An isoleucine on a loop near the target's N-terminus offers an antibody two things to hold: a greasy side chain and a backbone open to hydrogen bonding. The target is an acyl-CoA thioesterase from Burkholderia ubonensis, and the binder is an antibody Fv. Every structure and binding effect here is a computer prediction, not a measurement.

Target: MKQGTILNISRRLVMSKDLNGSHRLFGGTILSWIDEQAYVEAISLLDADNVVTRYISEVEFISGAKVGDVVEVRTVFCKTGRTSITLKVEVFNFTTQKVIATANEVVMVNVDKSGLPLMCKQPHPSVNNDAS

Starting antibody: VH: QVQLQQSDAELVKPGASVKISCKASGYTDNDYVMHWVKQKPEQGLEWIGYIIMWNGSSKYNEKFKGKATLTADKSSSTAYMQLNSLTSEDSAVYFCKMEGQPYWGQGTTLTVSS VL: DIVMTQSQKFMSTSLGNRVSVTCKASQNIGDVLAWFQQKPGQSPKTLIYSASRRASGVPDRFTGSGSGTDFTLTINNVQSEDLAEYFCQQNIFLKATFGGGTKLEIK

The predicted pose of the binder on its target:
Amino acid sequence: MKQGTILNISRRLVMSKDLNGSHRLFGGTILSWIDEQAYVEAISLLDADNVVTRYISEVEFISGAKVGDVVEVRTVFCKTGRTSITLKVEVFNFTTQKVIATANEVVMVNVDKSGLPLMCKQPHPSVNNDAS
Amino acid sequence: QVQLQQSDAELVKPGASVKISCKASGYTDNDYVMHWVKQKPEQGLEWIGYIIMWNGSSKYNEKFKGKATLTADKSSSTAYMQLNSLTSEDSAVYFCKMEGQPYWGQGTTLTVSS
Amino acid sequence: DIVMTQSQKFMSTSLGNRVSVTCKASQNIGDVLAWFQQKPGQSPKTLIYSASRRASGVPDRFTGSGSGTDFTLTINNVQSEDLAEYFCQQNIFLKATFGGGTKLEIK
Repeated sequence: MKQGTILNISRRLVMSKDLNGSHRLFGGTILSWIDEQAYVEAISLLDADNVVTRYISEVEFISGAKVGDVVEVRTVFCKTGRTSITLKVEVFNFTTQKVIATANEVVMVNVDKSGLPLMCKQPHPSVNNDAS
Repeated sequence: QVQLQQSDAELVKPGASVKISCKASGYTDNDYVMHWVKQKPEQGLEWIGYIIMWNGSSKYNEKFKGKATLTADKSSSTAYMQLNSLTSEDSAVYFCKMEGQPYWGQGTTLTVSS
Repeated sequence: DIVMTQSQKFMSTSLGNRVSVTCKASQNIGDVLAWFQQKPGQSPKTLIYSASRRASGVPDRFTGSGSGTDFTLTINNVQSEDLAEYFCQQNIFLKATFGGGTKLEIK
């Protein structure tokens, strides 16, 4: 799978609970959307029963939204490891066609019931573009 | 009706710097991104970078890091691009373009003459 | 980087005809695709965004289609004012790349 491939897109409605008094999405709401979509994609690509978020990079907050806007959460492939996947996530306002926020590195890890890293259940040809 | 008005054409000597402006009239909300694009005569379009108007944060195409500097004046809804250490390769038409909207500036022709 | 390819540099057609301009992305970009029109000596004008949505003021004879890697701009009932160059563009993560352009001649 090529780096930069769009993997999954989800859409959701902006509701009044999602906005602060200055017409901006709460940063925590944006982070929850990023984390949720990364979780969904990681479950699928790693064939995992459970994953945890290891790392979310700096999130750049670019523009806002209004109640009733439709938001797309776009997940983009970066790389896979033995137990993990690294993604980029773009939060995009489909209604206004403006980018709301970006996270350039989100790392999700396949884990067992104890929370320890677990290798993928199915052997996959690893794409090793990692210099380490 | 929104319009992007760019500054006038420039004729400059190699080694100089130039600052091109792009003013958004009829659009006072700074909740947008301004892109800058280069077009050499009879050639395609090349993305330079963007600036987030409300906070002044910018990102650049790697080819233009050190060449271009993007700034914004929120009070006047004006974006600026400074081009440094000009050479004949910088002779082109430069456009501003508002993200997510159909608005392009009219273009600013830069001629770098030896 | 995502490469946008317009394999036809030139196209010729007659008034009233239907013409299709194609664009191919080097990887799946969903519907994150715009089309621009540029007449000689003018700035580009946005025709289509999100692969298929017409910008304000763009005539219905312009339609965009496709998703993923293959995209088409269709011009129905070609008019004399459609003499221009047409570019596709993607900009996921605000990093824009442009197709090489297709010049439409009307004869």

HC and LC mark the antibody's heavy and light chains, each numbered sequentially; unmarked residues, like that isoleucine, I6, are the target's. Each step mutates the incumbent, the best design so far, and is judged against it.

What follows from I to M at HC position 52, G to N at HC 100 and I to L at LC 29? HC I52 rests against E60 and I62, HC G100 grazes T96 and Q97, and LC I29 brushes I6.

Prediction: Affinity is far lower. No reliable pose emerges, so no single mutation can be blamed.

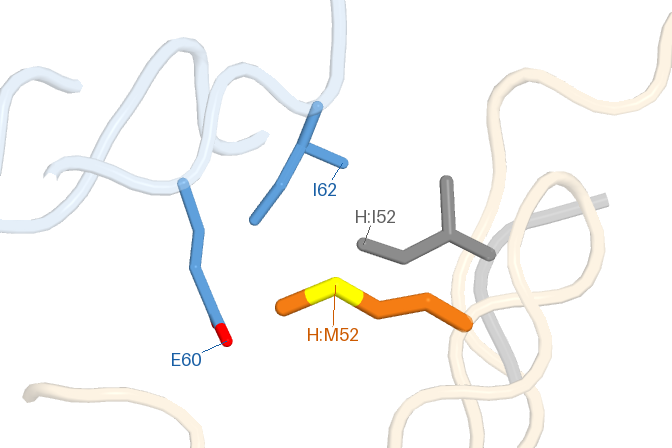
I to M at HC 52 near E60 and I62, with old side chains gray, new ones orange and target residues blue. Dashes in these pictures mark polar contacts in a single prediction; a bond that most other predictions lack is treated as absent in the text.

How does F to W at LC position 93 fare? This CDR-L3 phenylalanine lies on V76, K88, V89, E90 and T102, its backbone hydrogen-bonded to E90.

Prediction: Computed affinity drops steeply, with no dependable pose. The larger indole probably cannot fit against these strands.

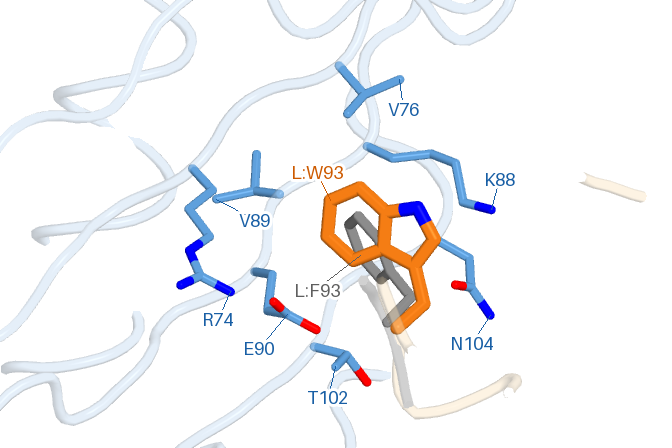
F to W at LC 93, near V76, K88, E90 and T102.

What about I to L at HC position 52 with G to T at LC 30? The isoleucine sits on E60 and I62, while the glycine skims I6.

Prediction: Modelled affinity is much lower and the pose uncertain. Leucine's different branching may matter, but threonine's effect cannot be separated from it.

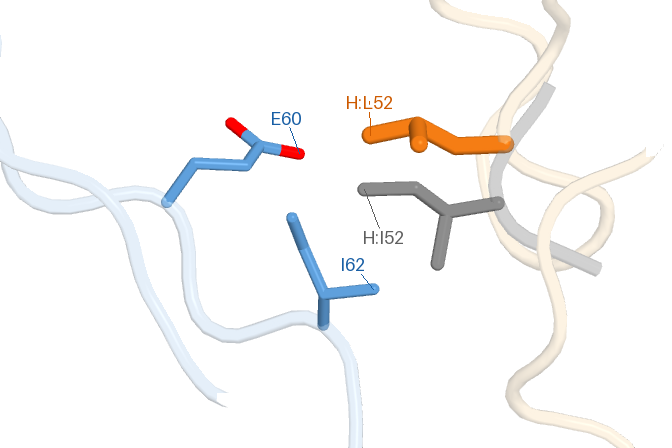
I to L at HC 52, beside E60 and I62.

What do N to K at LC position 28 and F to L at LC 93 do? The asparagine pairs backbone to backbone with I6, and the phenylalanine covers the strands around E90.

Prediction: Affinity is higher, and both mutations enter the incumbent. LC K28 keeps the backbone bond, which needs no particular side chain. LC L93 retains K88, E90, T102 and its own backbone bond, but leaves V76 and V89. A smaller hydrophobe may sit more comfortably here, though the pair shares the credit.

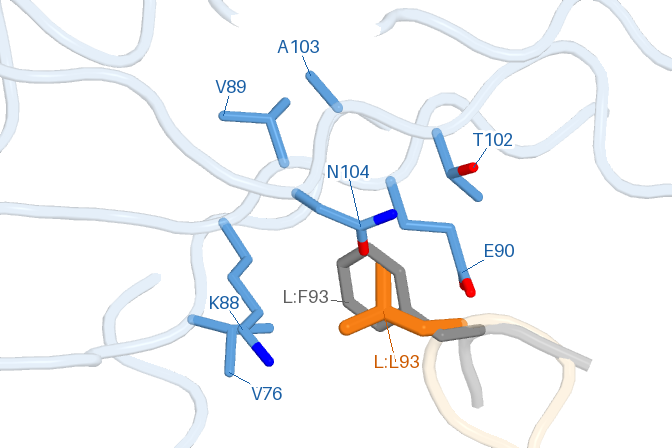
F to L at LC 93, among V76, K88, E90 and T102.

How does I to M at HC position 52 behave alongside K to Y at HC 59? The isoleucine meets E60 and I62, and the lysine now only just reaches E60.

Prediction: Expected affinity falls a long way, leaving no trustworthy pose. Flexible methionine might fit poorly, or the positive charge near E60 might be missed.

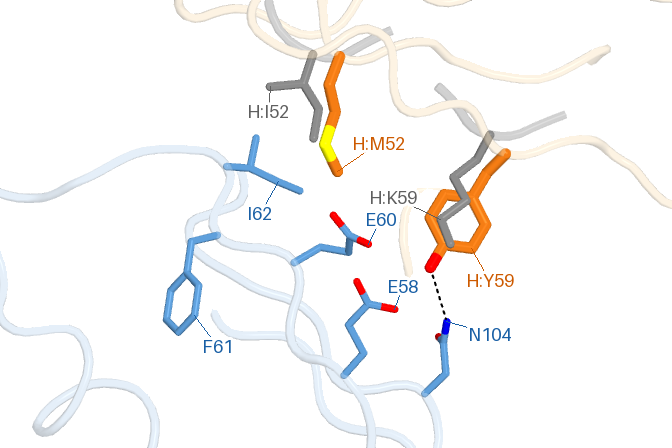
I to M at HC 52 and K to Y at HC 59, near E60 and I62.

What comes of Y to F at HC position 50, G to P at HC 100 and G to L at LC 30? The tyrosine hydrogen-bonds to E60. HC G100 lightly touches T96 and Q97, and LC G30 does the same to I6 and D130.

Prediction: This variant has far lower predicted affinity and no settled pose. Phenylalanine lacks the bonding hydroxyl and proline constrains CDR-H3, but the cause is unresolved.

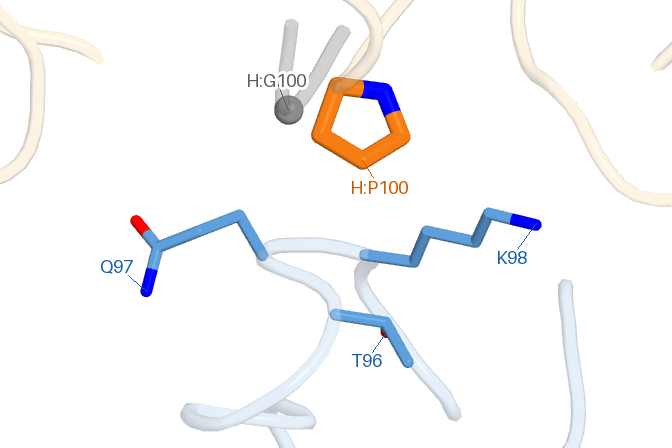
G to P at HC 100, near T96, Q97 and K98.

What happens with I to P at LC position 29 and I to R at LC 92? The first isoleucine brushes I6, and the second leans on it.

Prediction: Affinity is sharply lower, without a credible pose. Proline could distort CDR-L1, and arginine brings charge to a hydrophobic contact.

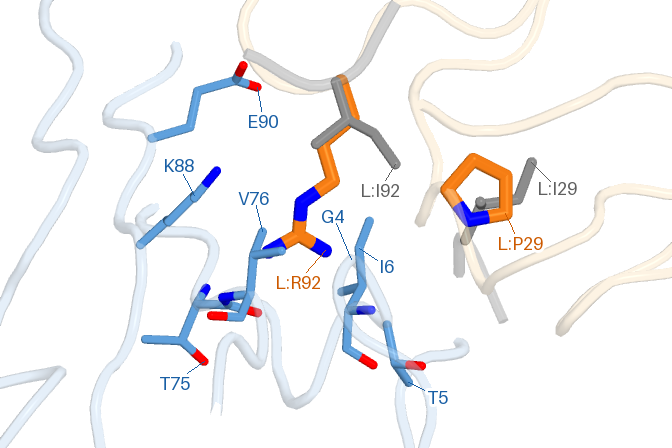
I to P at LC 29 and I to R at LC 92, overlaid on the earlier design's pose near I6, V76 and E90.

Where do V to F at HC position 33, V to L at LC 32 and Y to F at LC 49 lead? HC V33 grazes I62, LC V32 contacts I6 and R74, and the framework's LC Y49 lies against Q97.

Prediction: They lead to much lower computed affinity and no clear pose. Enlarging either valine may crowd the interface.

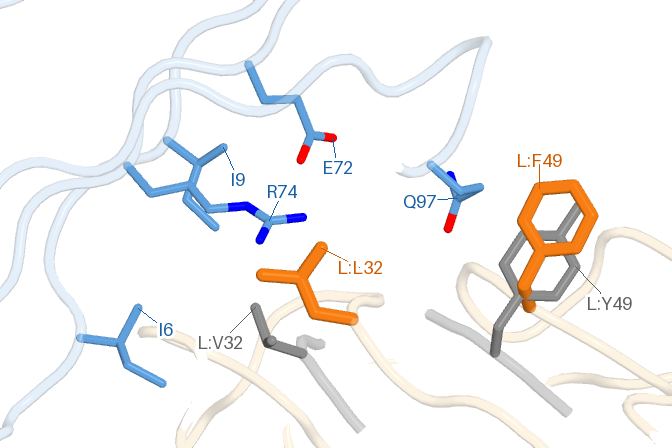
V to L at LC 32 and Y to F at LC 49, with I6, R74 and Q97.

How about I to F at HC position 52 with Q to T at LC 27? The isoleucine touches E60 and I62; the glutamine rests on K2 and bonds to the Q3 backbone.

Prediction: Affinity is lower. HC F52 keeps I62 but loses E60, and HC W54 loses its bond to the I62 backbone, perhaps displaced by the ring. LC T27 stays on K2 and trades the Q3 bond for one to T5.

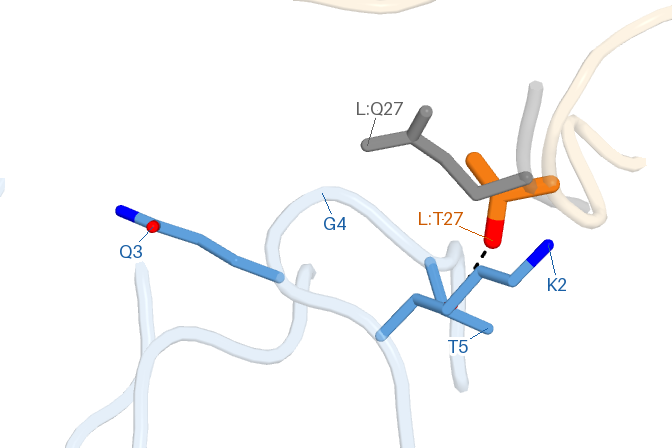
Q to T at LC 27, beside K2, Q3 and T5.

What does L to Y at LC position 94 do? The leucine sits against V99.

Prediction: Modelled affinity is far lower. Tyrosine adds contact with I62, and HC D31 swaps its backbone bond to K98 for a salt bridge. However, LC K28 loses its backbone pairing with I6, and LC Q27 switches its bond from Q3 to I6. The ring may shift the antibody's seating.

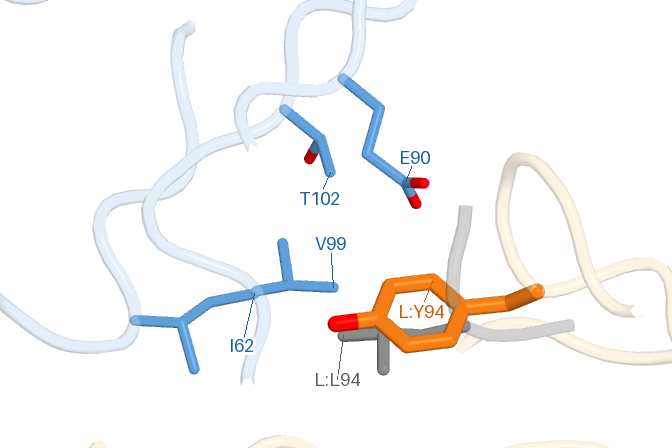
L to Y at LC 94, near I62 and V99.

What results from D to F at HC position 31, G to N at LC 30 and D to L at LC 31? HC D31 touches S63, bonds to the G64 backbone and uses its own backbone to bond to K98. LC G30 skims I6 and D130, and LC D31 skims I9.

Prediction: Affinity ends up much lower. HC F31 keeps only S63, LC N30 settles on I6, and LC L31 finds no stable partner. HC W54 moves its bond from I62 to F61, while HC E99 lets go of K98 and V99. Losing polar anchors plausibly contributes.

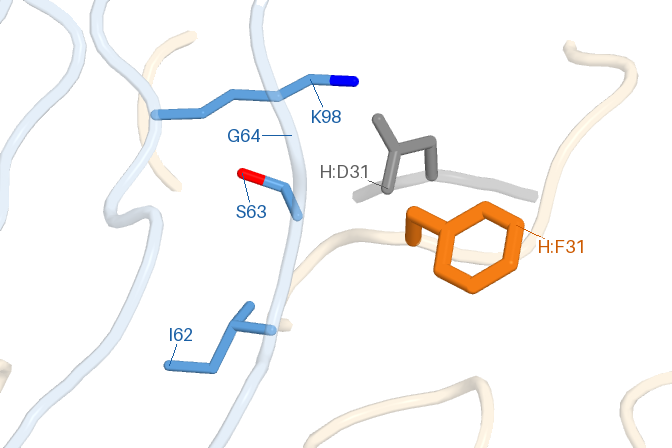
D to F at HC 31, near S63, G64 and K98.

How do Q to W at LC position 27 and I to V at LC 92 compare with the incumbent? The glutamine contacts K2 and bonds to Q3, while the isoleucine meets I6.

Prediction: Expected affinity is lower. LC W27 spreads over K2, Q3 and G4 without the hydrogen bond, and LC V92 keeps I6. LC K28 gains T5 and D130, but HC E99 loses K98 and V99, and LC V32 loses R74. The added surface apparently does not cover these losses.

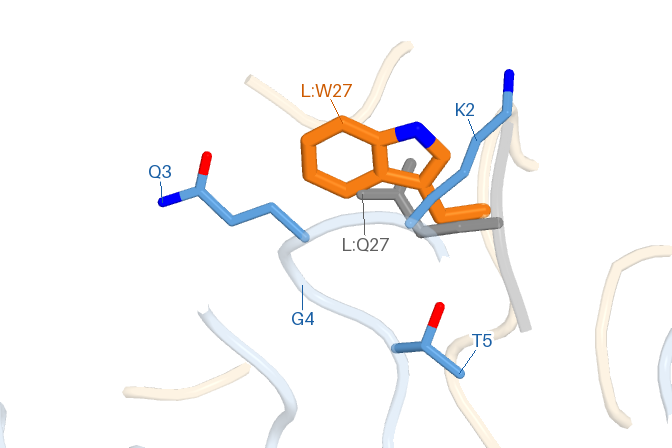
Q to W at LC 27, along K2, Q3 and G4.

What does G to L at LC position 30 do alone? The glycine has only faint contact with I6 and D130.

Prediction: Affinity is higher, and the incumbent takes the leucine. It nestles against I6, N8 and I9, while LC I29 closes on I6 and LC I92 reaches R74 and V76. It probably fills vacant space on a hydrophobic patch. The earlier loss with this mutation therefore likely came from its HC companions.

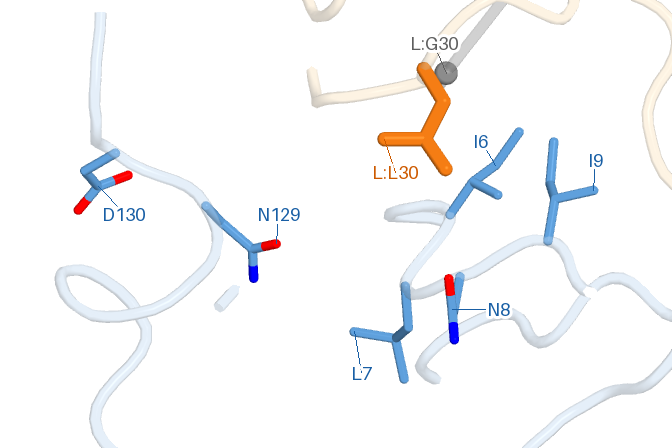
G to L at LC 30, by I6, N8 and I9.

What follows from N to R at HC position 55, E to Q at HC 99 and D to E at LC 31? HC N55 brushes F61, HC E99 lies on K98 and bonds to the V99 backbone, and LC D31 grazes I9.

Prediction: Computed affinity rises, and all three are kept. HC Q99 bonds to the backbones of Q97 and V99, plausibly helped by an amide that can both donate and accept. HC R55 stays marginal near E60 and F61, and LC E31 rests on I9 despite the like-charged E72 nearby. HC Q101 gains a bond to the T96 backbone, and HC D31 trades its backbone bond to K98 for a salt bridge. Individual contributions remain unknown.

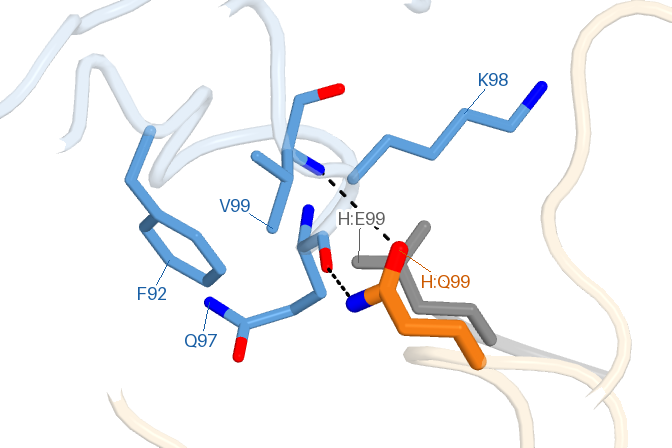
E to Q at HC 99, near Q97, K98 and V99.

And L to V at LC position 94? The leucine's partner is still V99.

Prediction: Affinity is far lower. Valine keeps V99 and adds a backbone bond to E90, while HC Q99 loses its bond to Q97. These small changes hardly explain so large a drop, though the tyrosine result also suggests that leucine's shape matters.

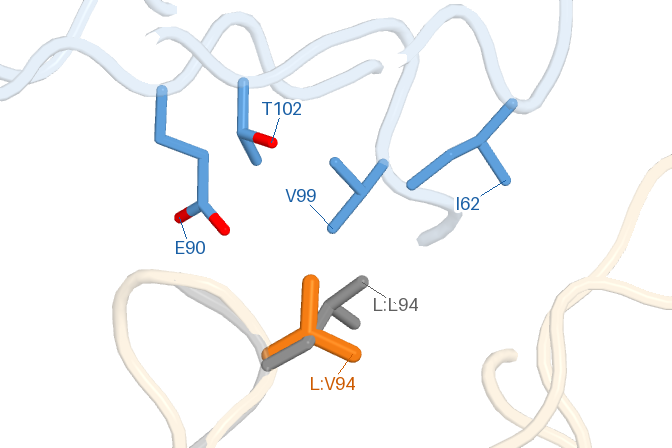
L to V at LC 94, near E90 and V99.

The best design overall is the incumbent from step 14, with far higher predicted affinity than the start. It carries HC R55 and Q99, plus LC K28, L30, E31 and L93.

Final antibody: VH: QVQLQQSDAELVKPGASVKISCKASGYTDNDYVMHWVKQKPEQGLEWIGYIIMWRGSSKYNEKFKGKATLTADKSSSTAYMQLNSLTSEDSAVYFCKMQGQPYWGQGTTLTVSS VL: DIVMTQSQKFMSTSLGNRVSVTCKASQKILEVLAWFQQKPGQSPKTLIYSASRRASGVPDRFTGSGSGTDFTLTINNVQSEDLAEYFCQQNILLKATFGGGTKLEIK

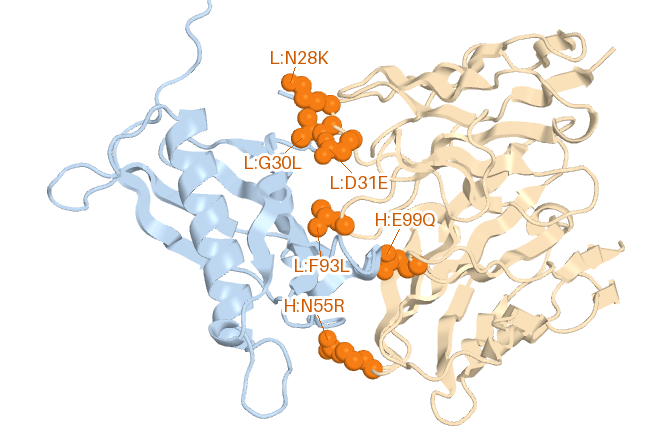
The final complex, with the target pale blue, the antibody pale orange and mutated side chains as orange spheres.

For this target, the predictions favor aliphatic side chains around I6: leucine at LC 30, supported by LC I29, V32 and I92, with LC K28 pairing to the target backbone. On the strands, they favor leucine at LC 93 over E90 and T102, and at LC 94 against V99.

Elsewhere they favor polar partners: HC D29 and D31 for K98, HC Y50 for E60, and LC Q27 and HC W54, Q99 and Q101 for exposed backbone. HC I52 is best left on E60 and I62, although its replacements were never tested alone.

The clearest things to avoid are tryptophan at LC 93 and tyrosine or valine at LC 94. With less certainty, the predictions also disfavor prolines in the contacting loops, arginine at LC 92 and trading hydrogen bonds for bulk.